# Mutational analysis of a minibinder against a carboxypeptidase-like regulatory domain

The binder covers a surface of loops, strands and a helical C-terminal stretch on its target, a carboxypeptidase-like regulatory domain-containing protein from Flavobacteriaceae. All structures and binding outcomes here are computed, not measured.

Target sequence: MQNIFLLVVLVFSLSLYSQNKGVIKGNIIDLEANGEPMLFANVQIKNTDWATQTNFNGNFELSGIEVGEYVLEVNFLGYETLEVPVNVTEDQITRVDKGMTAKTLSMVELTQKNSKAVTTAVASIEKEE

Starting binder, a three-helix design of 76 residues: DEEDEEELQQLIRKLVRAINKALRRIARKGNPAGRQRFIQMMRSFNQDAGDDDDVAQLARLVKMYKALKELFDDDD

Co-folded model of the target and the binder:
Amino acid sequence: MQNIFLLVVLVFSLSLYSQNKGVIKGNIIDLEANGEPMLFANVQIKNTDWATQTNFNGNFELSGIEVGEYVLEVNFLGYETLEVPVNVTEDQITRVDKGMTAKTLSMVELTQKNSKAVTTAVASIEKEE
Amino acid sequence: DEEDEEELQQLIRKLVRAINKALRRIARKGNPAGRQRFIQMMRSFNQDAGDDDDVAQLARLVKMYKALKELFDDDD
């Protein structure tokens, strides 16, 4: 009788330990390129080591994520950072499908902080027609 | 002034479009080893992009553009 109770408690505890993870998937598009896939963007859960990249189709997957509330951060050089609140639930797929736009730079900040470096960088770039 | 800021924003947009056009060409055309090295480089550049201020972002963007130019001999 007592051994059966201990066995039931043990099995119940093991089930709770093993059933606490979910998945985040999604697609990131490049709004600067008419909605084409955003290739090789960094996709990270903020303040964690869970990270991946988008692939050739702009798709990403983060699996094995512990249940909880997070902020998904998507970075690509020269683009505004996406921050997307997500709620990961047990054995569920949370989808994040977003588009990214080019970063908006402040002329005041650029001219005050390091105007020589900015001028040199801009001068080294060839214009497209 | 505000006209200069608009001109800077247009330049940034043209630059990011040129970089992304080059990226798509590498993804389609590059050999497997070259693609893998390039993917690792993009990972490095993109991991810290969210923490940089605007001046640092511009500098890294120009660095990326120059690195991509070195990989191409004009038109492939």

Each variant is built on and compared with the current lead, initially the starting binder. Mutations are always in the binder, and the residues they contact are the target's.

## 1. Asn20Tyr/Asn46Leu

Binder Asn20, in helix 1, hydrogen-bonds to target Asp30 and Tyr79; Asn46, in helix 2, bonds to the backbone of Phe40 and Leu77. The pair would seem to leave predicted affinity far lower. No reliable complex emerges. Leucine cannot replace the amide's hydrogen bonds and tyrosine may be too bulky, but their effects are not separated.

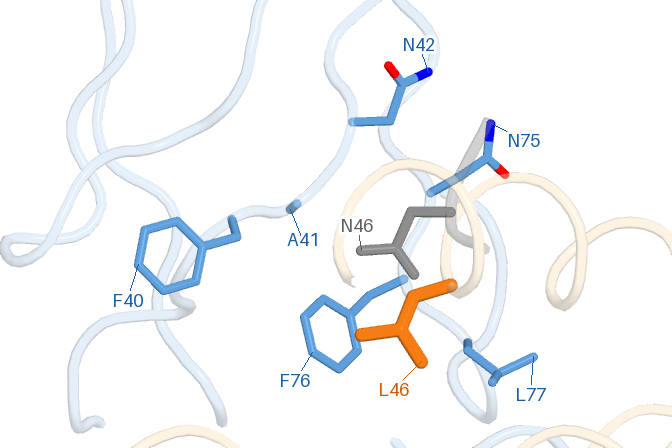
Asn46Leu laid onto the earlier pose near target Phe40, Phe76 and Leu77, with the old side chain gray, the new one orange and target residues blue. Dashes in these pictures mark polar contacts in a single prediction; a bond that most other predictions lack is treated as absent in the text.

## 2. Leu58Ser

Binder Leu58, in helix 3, rests against target Leu105 and Val118. Following Leu58Ser, the binder is predicted to bind more weakly. Its placement becomes uncertain, probably because a small polar side chain leaves this hydrophobic patch unfilled.

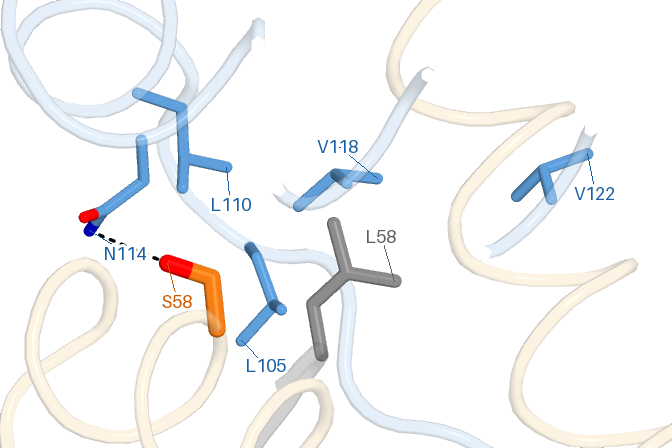
Leu58Ser with target Leu105, Leu110 and Val118.

## 3. Leu8Tyr/Asn20Gln

In helix 1, Leu8 contacts target Met107 and Leu110, while Asn20 bonds to Asp30 and Tyr79. The doubly mutated form is expected to grip about as tightly, so the lead stands. Tyr8 keeps both partners. Gln20 instead touches Met38 and bonds to the Leu39 backbone, a possible substitute for the lost hydrogen bonds.

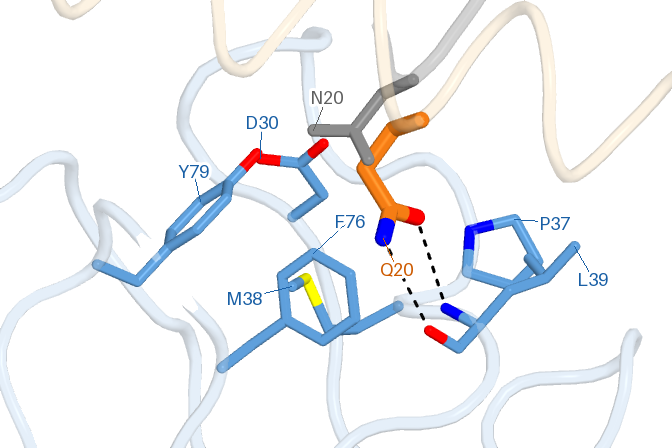
Asn20Gln with target Asp30, Met38, Leu39 and Tyr79.

## 4. Asn46Phe/Leu58Lys

Binder Asn46 bonds to the target backbone at Phe40 and Leu77, and Leu58 lies on Leu105 and Val118. The pair is annotated as strongly affinity-reducing in the prediction. No dependable binding mode is found. A ring at a polar site and a charge at a hydrophobic one are both plausible causes.

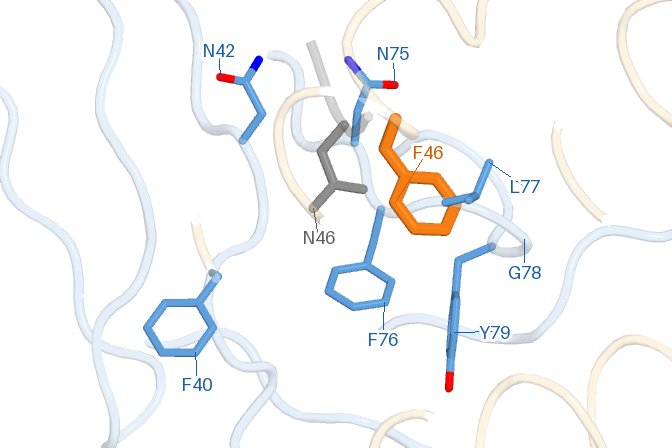
Asn46Phe laid onto the earlier pose near target Phe40, Asn75 and Leu77.

## 5. Leu8Phe/Gln9Asn

Binder Leu8 meets target Met107 and Leu110; Gln9 touches Thr104 and bonds to the Leu105 backbone. In silico, these mutations should not appreciably alter affinity, and neither is kept. Asn9 preserves the glutamine's contacts, and Phe8 adds Val118. Position 8 apparently has room for a ring without needing one.

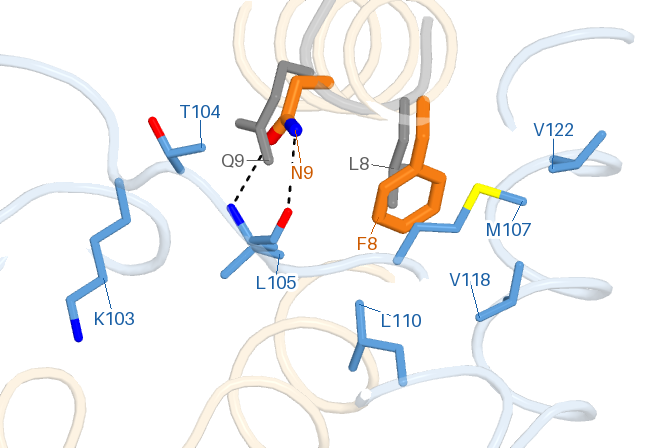
Leu8Phe/Gln9Asn with target Thr104, Leu105, Met107, Leu110 and Val118.

## 6. Glu5Asn/Gln57Arg

Glu5, in helix 1, bonds to the backbone of target Met107, and Gln57, in helix 3, lies against Lys103. It would seem that the pair lowers predicted affinity. The complex is no longer modelled with confidence. Arg57 may repel Lys103, or the shorter Asn5 may miss its backbone partner.

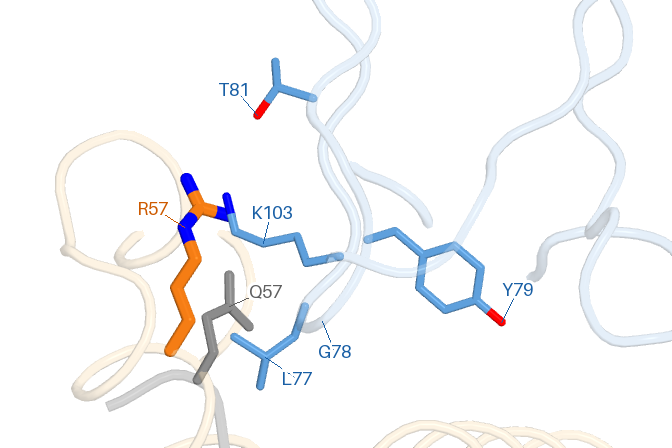
Gln57Arg with target Leu77, Gly78 and Lys103.

## 7. Asp4Arg

Asp4, in the binder's N-terminal loop, only grazes target Met107. Following Asp4Arg, computed binding is about as strong as before, and the lead is unchanged. Arg4 finds no persistent partner, which suggests that charge matters little at this peripheral position.

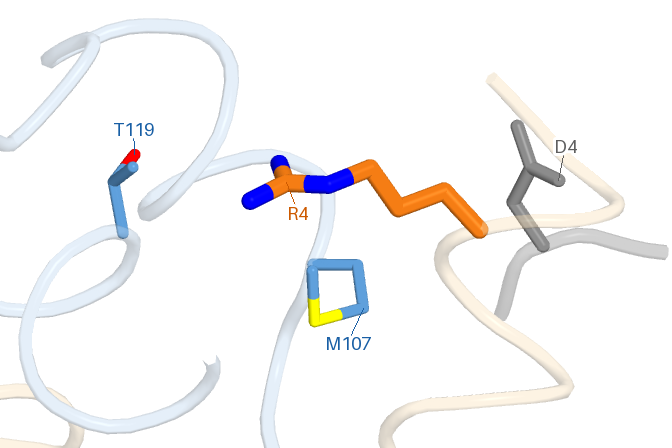
Asp4Arg with target Met107 and Thr119.

## 8. Val16Gly/Arg24Lys

In helix 1, Val16 covers target Gly78 and Tyr79, while Arg24 forms salt bridges with Asp30 and Glu36 and bonds to the Pro37 backbone. This form is predicted to grip far less tightly. No credible pose remains. Glycine removes packing and may loosen the helix, while lysine keeps the charge but may not reproduce arginine's hydrogen-bond network.

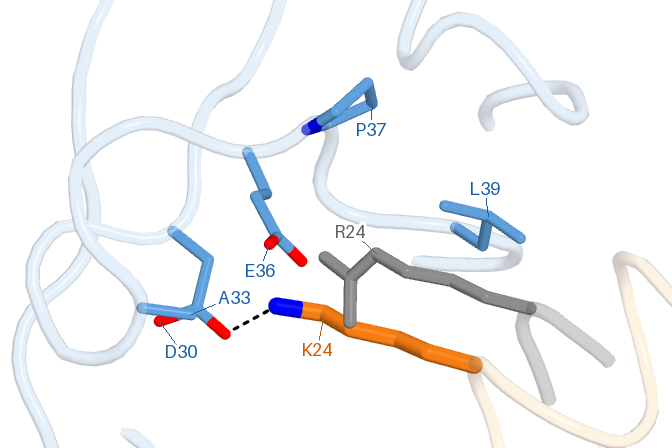
Arg24Lys with target Asp30, Glu36 and Pro37.

## 9. Asp52Leu/Gln57Thr

Asp52, in the loop before helix 3, has no stable partner, and Gln57 lies against target Lys103. The computed annotation for the pair is affinity-enhancing, and it becomes the current lead. Thr57 hydrogen-bonds to Lys103 and touches Leu105, while Leu52 brushes Leu77 and Lys103. The new hydrogen bond may help, though neither mutation is tested alone.

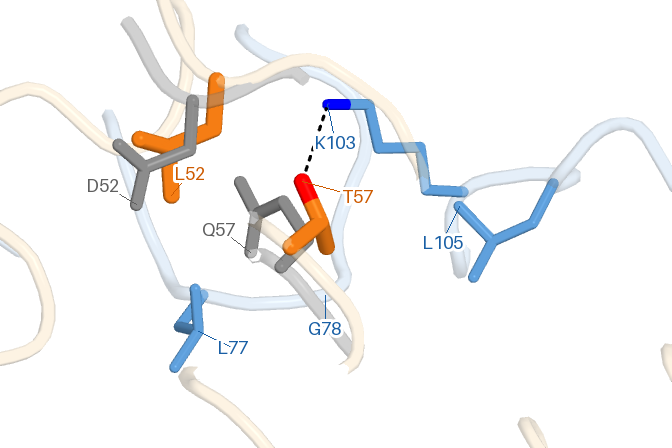
Asp52Leu/Gln57Thr with target Leu77, Lys103 and Leu105.

## 10. Asp54Met/Leu58Pro

Asp54, at the start of helix 3, bonds to the backbone of target Ser106 and sits near the like-charged Glu109; Leu58 contacts Val118. In silico, the pair should lower affinity. Met54 lies against Lys103, Leu105 and Glu109 but loses the hydrogen bond. Pro58 still reaches Val118, yet may distort the helix.

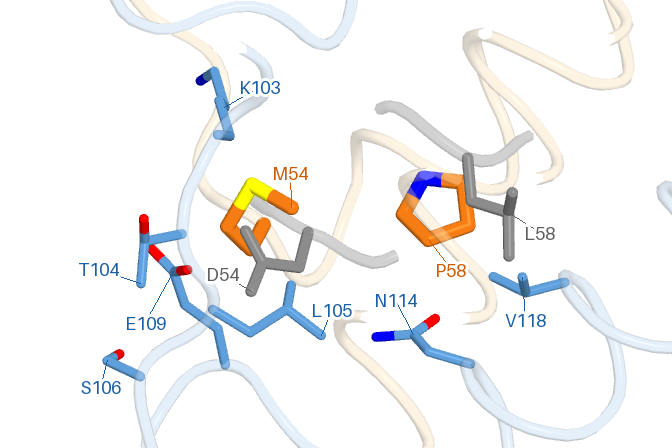
Asp54Met/Leu58Pro with target Leu105, Ser106, Glu109 and Val118.

## 11. Ala27Glu/Leu61Gln

Ala27, in helix 1, touches target Phe56, and Leu61, in helix 3, covers Leu77 and Gly78. The pair appears to leave predicted affinity much lower. The binder cannot be placed reliably. Both mutations put polar groups against nonpolar surface, and either could be responsible.

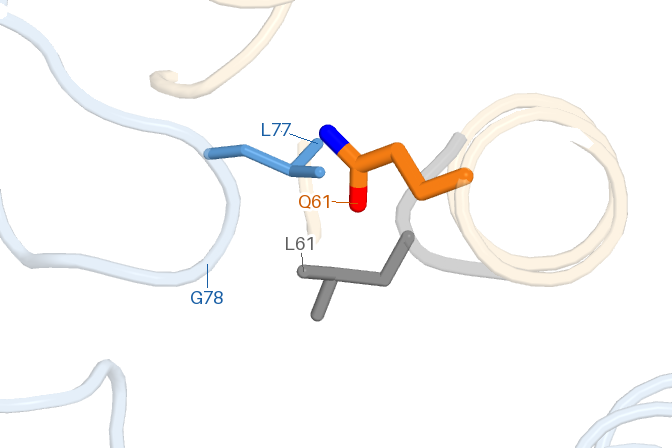
Leu61Gln with target Leu77 and Gly78.

## 12. Tyr65Arg

Tyr65, in helix 3, leans on target Ile125. Following Tyr65Arg, the binder is predicted to bind much more strongly, and this variant becomes the current lead. Arg65 hydrogen-bonds to the side chain and backbone of Ser124 and forms a salt bridge with Glu128. A long cationic side chain evidently suits this polar, acidic end of the target helix.

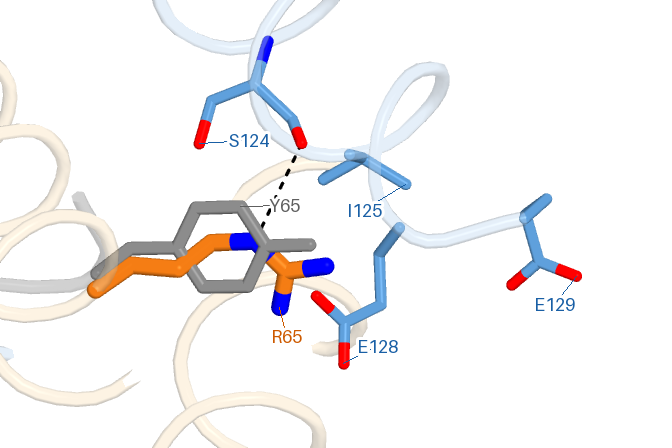
Tyr65Arg with target Ser124, Ile125 and Glu128.

## 13. Asp54Ser

Binder Asp54 bonds to the target's Ser106 backbone, close to the negative charge of Glu109. The Asp54Ser form is expected to grip about as tightly, and is not carried forward. Ser54 retains the Ser106 bond and adds one to Glu109. A small polar group seems sufficient, and removing the like charge brings no evident gain.

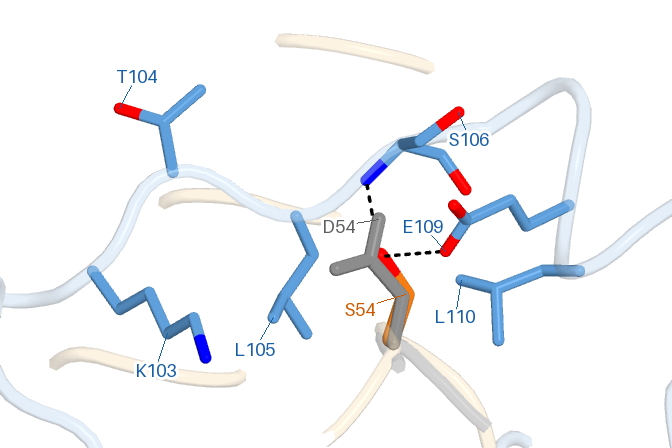
Asp54Ser with target Leu105, Ser106 and Glu109.

## 14. Leu11Phe/Leu58Met

Leu11, in helix 1, contacts target Ala121 and Val122; Leu58 now nestles among Leu105, Leu110, Ala117 and Val118. The predicted annotation is affinity-reducing. Phe11 trades Ala121 for Ile125, and Met58 only skims the patch. Looser packing at position 58 may contribute, so hydrophobicity alone may not suffice there.

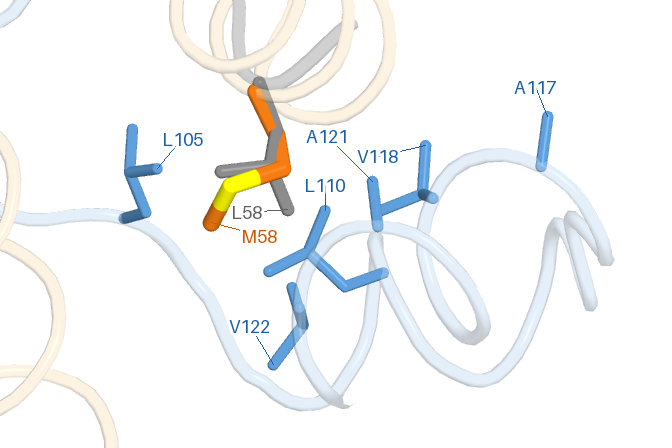
Leu58Met with target Leu105, Leu110, Ala117 and Val118.

## 15. Arg43Tyr/Leu61Phe

Arg43, in helix 2, has only marginal contact with target Gln53, and Leu61 covers Leu77 and Gly78. In silico, these mutations should lower affinity. Tyr43 engages Asn42 and Gln53, and Phe61 keeps the leucine's partners, so local contacts do not explain the decline. Binder Leu11 and Ile12 lose some packing, perhaps reflecting a shift of helix 1.

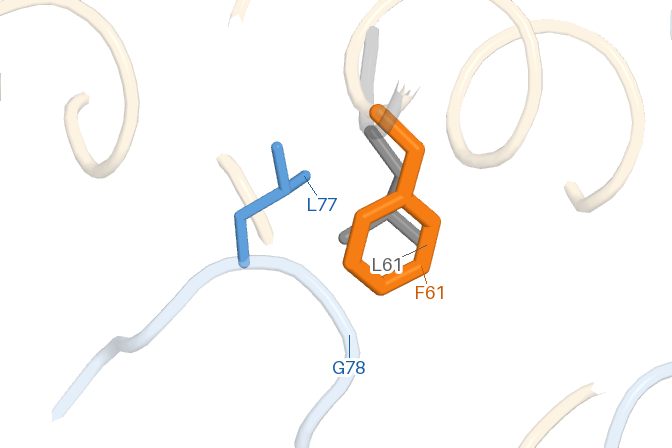
Leu61Phe with target Leu77 and Gly78.

## 16. Glu3Leu/Arg65Lys

Glu3, in the N-terminal loop, has no lasting target contact, while Arg65 engages target Ser124 and Glu128. It would seem that the pair raises predicted affinity, making this the current lead. Leu3 reaches Val118. Lys65 keeps the Ser124 hydrogen bonds and touches Glu128 without the salt bridge. Added hydrophobic contact could explain the gain, but the mutations are not separated.

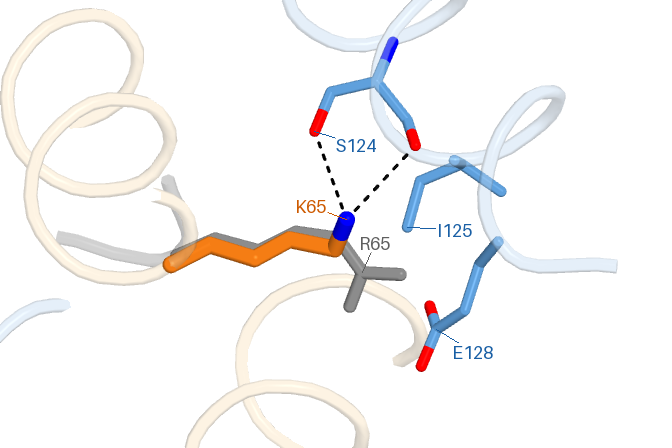
Arg65Lys with target Ser124, Ile125 and Glu128.

## 17. Leu58Val/Met64Phe

In helix 3, Leu58 contacts target Leu105, Leu110, Ala117 and Val118, and Met64 spans Phe76 and Leu77. Following these mutations, modelled binding is far weaker. Val58 retains only Ala117, and Phe64 only Leu77. Valine is probably too short for its patch, and the rigid ring may fit less well than flexible methionine.

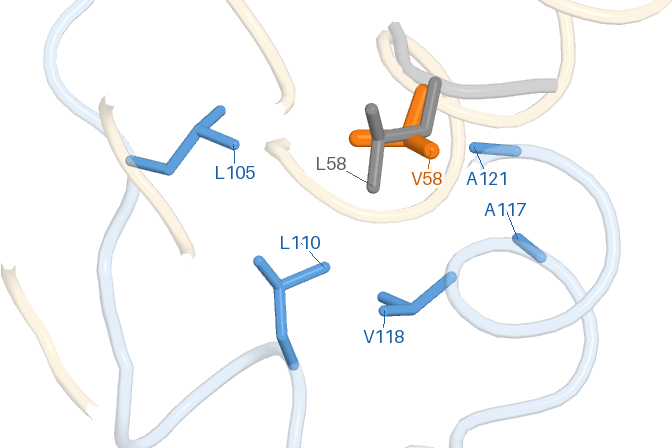
Leu58Val with target Leu105, Leu110, Ala117 and Val118.

## 18. Asp54Met

Binder Asp54 now forms a salt bridge with target Lys103 as well as bonding to the Ser106 backbone. The Asp54Met form is predicted to grip less tightly. Met54 still touches Leu105 and Glu109 but loses both of those polar interactions. Since serine is tolerated, the Ser106 bond is the likelier requirement.

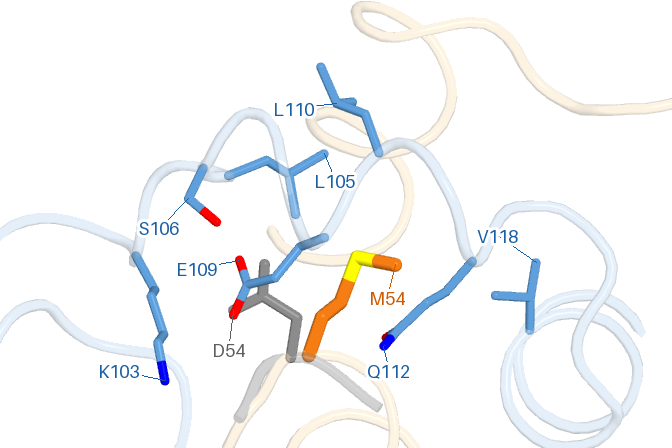
Asp54Met with target Lys103, Leu105, Ser106 and Glu109.

## Final design and target preferences

The best design overall is variant 16, which carries Glu3Leu/Asp52Leu/Gln57Thr/Tyr65Lys. Its interface is modelled with confidence, and its predicted binding is far stronger than that of the starting binder.

Final sequence: DELDEEELQQLIRKLVRAINKALRRIARKGNPAGRQRFIQMMRSFNQDAGDLDDVATLARLVKMKKALKELFDDDD

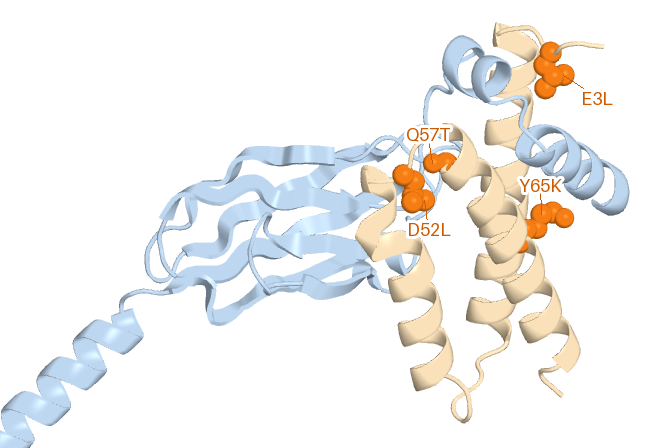
The final complex, with the target pale blue, the binder pale orange and side chains that differ from the start as orange spheres.

The predictions favor closely fitted nonpolar side chains on two target patches. Binder Leu58, with Leu3 and Leu8, covers the patch formed by target Leu105, Leu110 and Val118. Every variant replacing Leu58 fares worse, although only serine is tested alone. Binder Val16, Leu61 and Met64 cover target Phe76 to Tyr79, where paired mutations argue against glycine at 16, glutamine at 61 and phenylalanine at 61 or 64.

Around these patches, the predictions favor specific polar partners. The clearest is arginine or lysine at binder position 65, facing target Ser124 and Glu128. Position 54 suits aspartate or serine, which bond to the target's Ser106 backbone, and methionine is best avoided there. On evidence from pairs only, the predictions also favor Thr57 beside target Lys103, together with Leu52; Arg24 beside target Asp30; an amide at position 20; and Asn46, rather than a hydrophobic residue, against the target backbone. Binder positions 4, 8 and 9 tolerate the changes tried.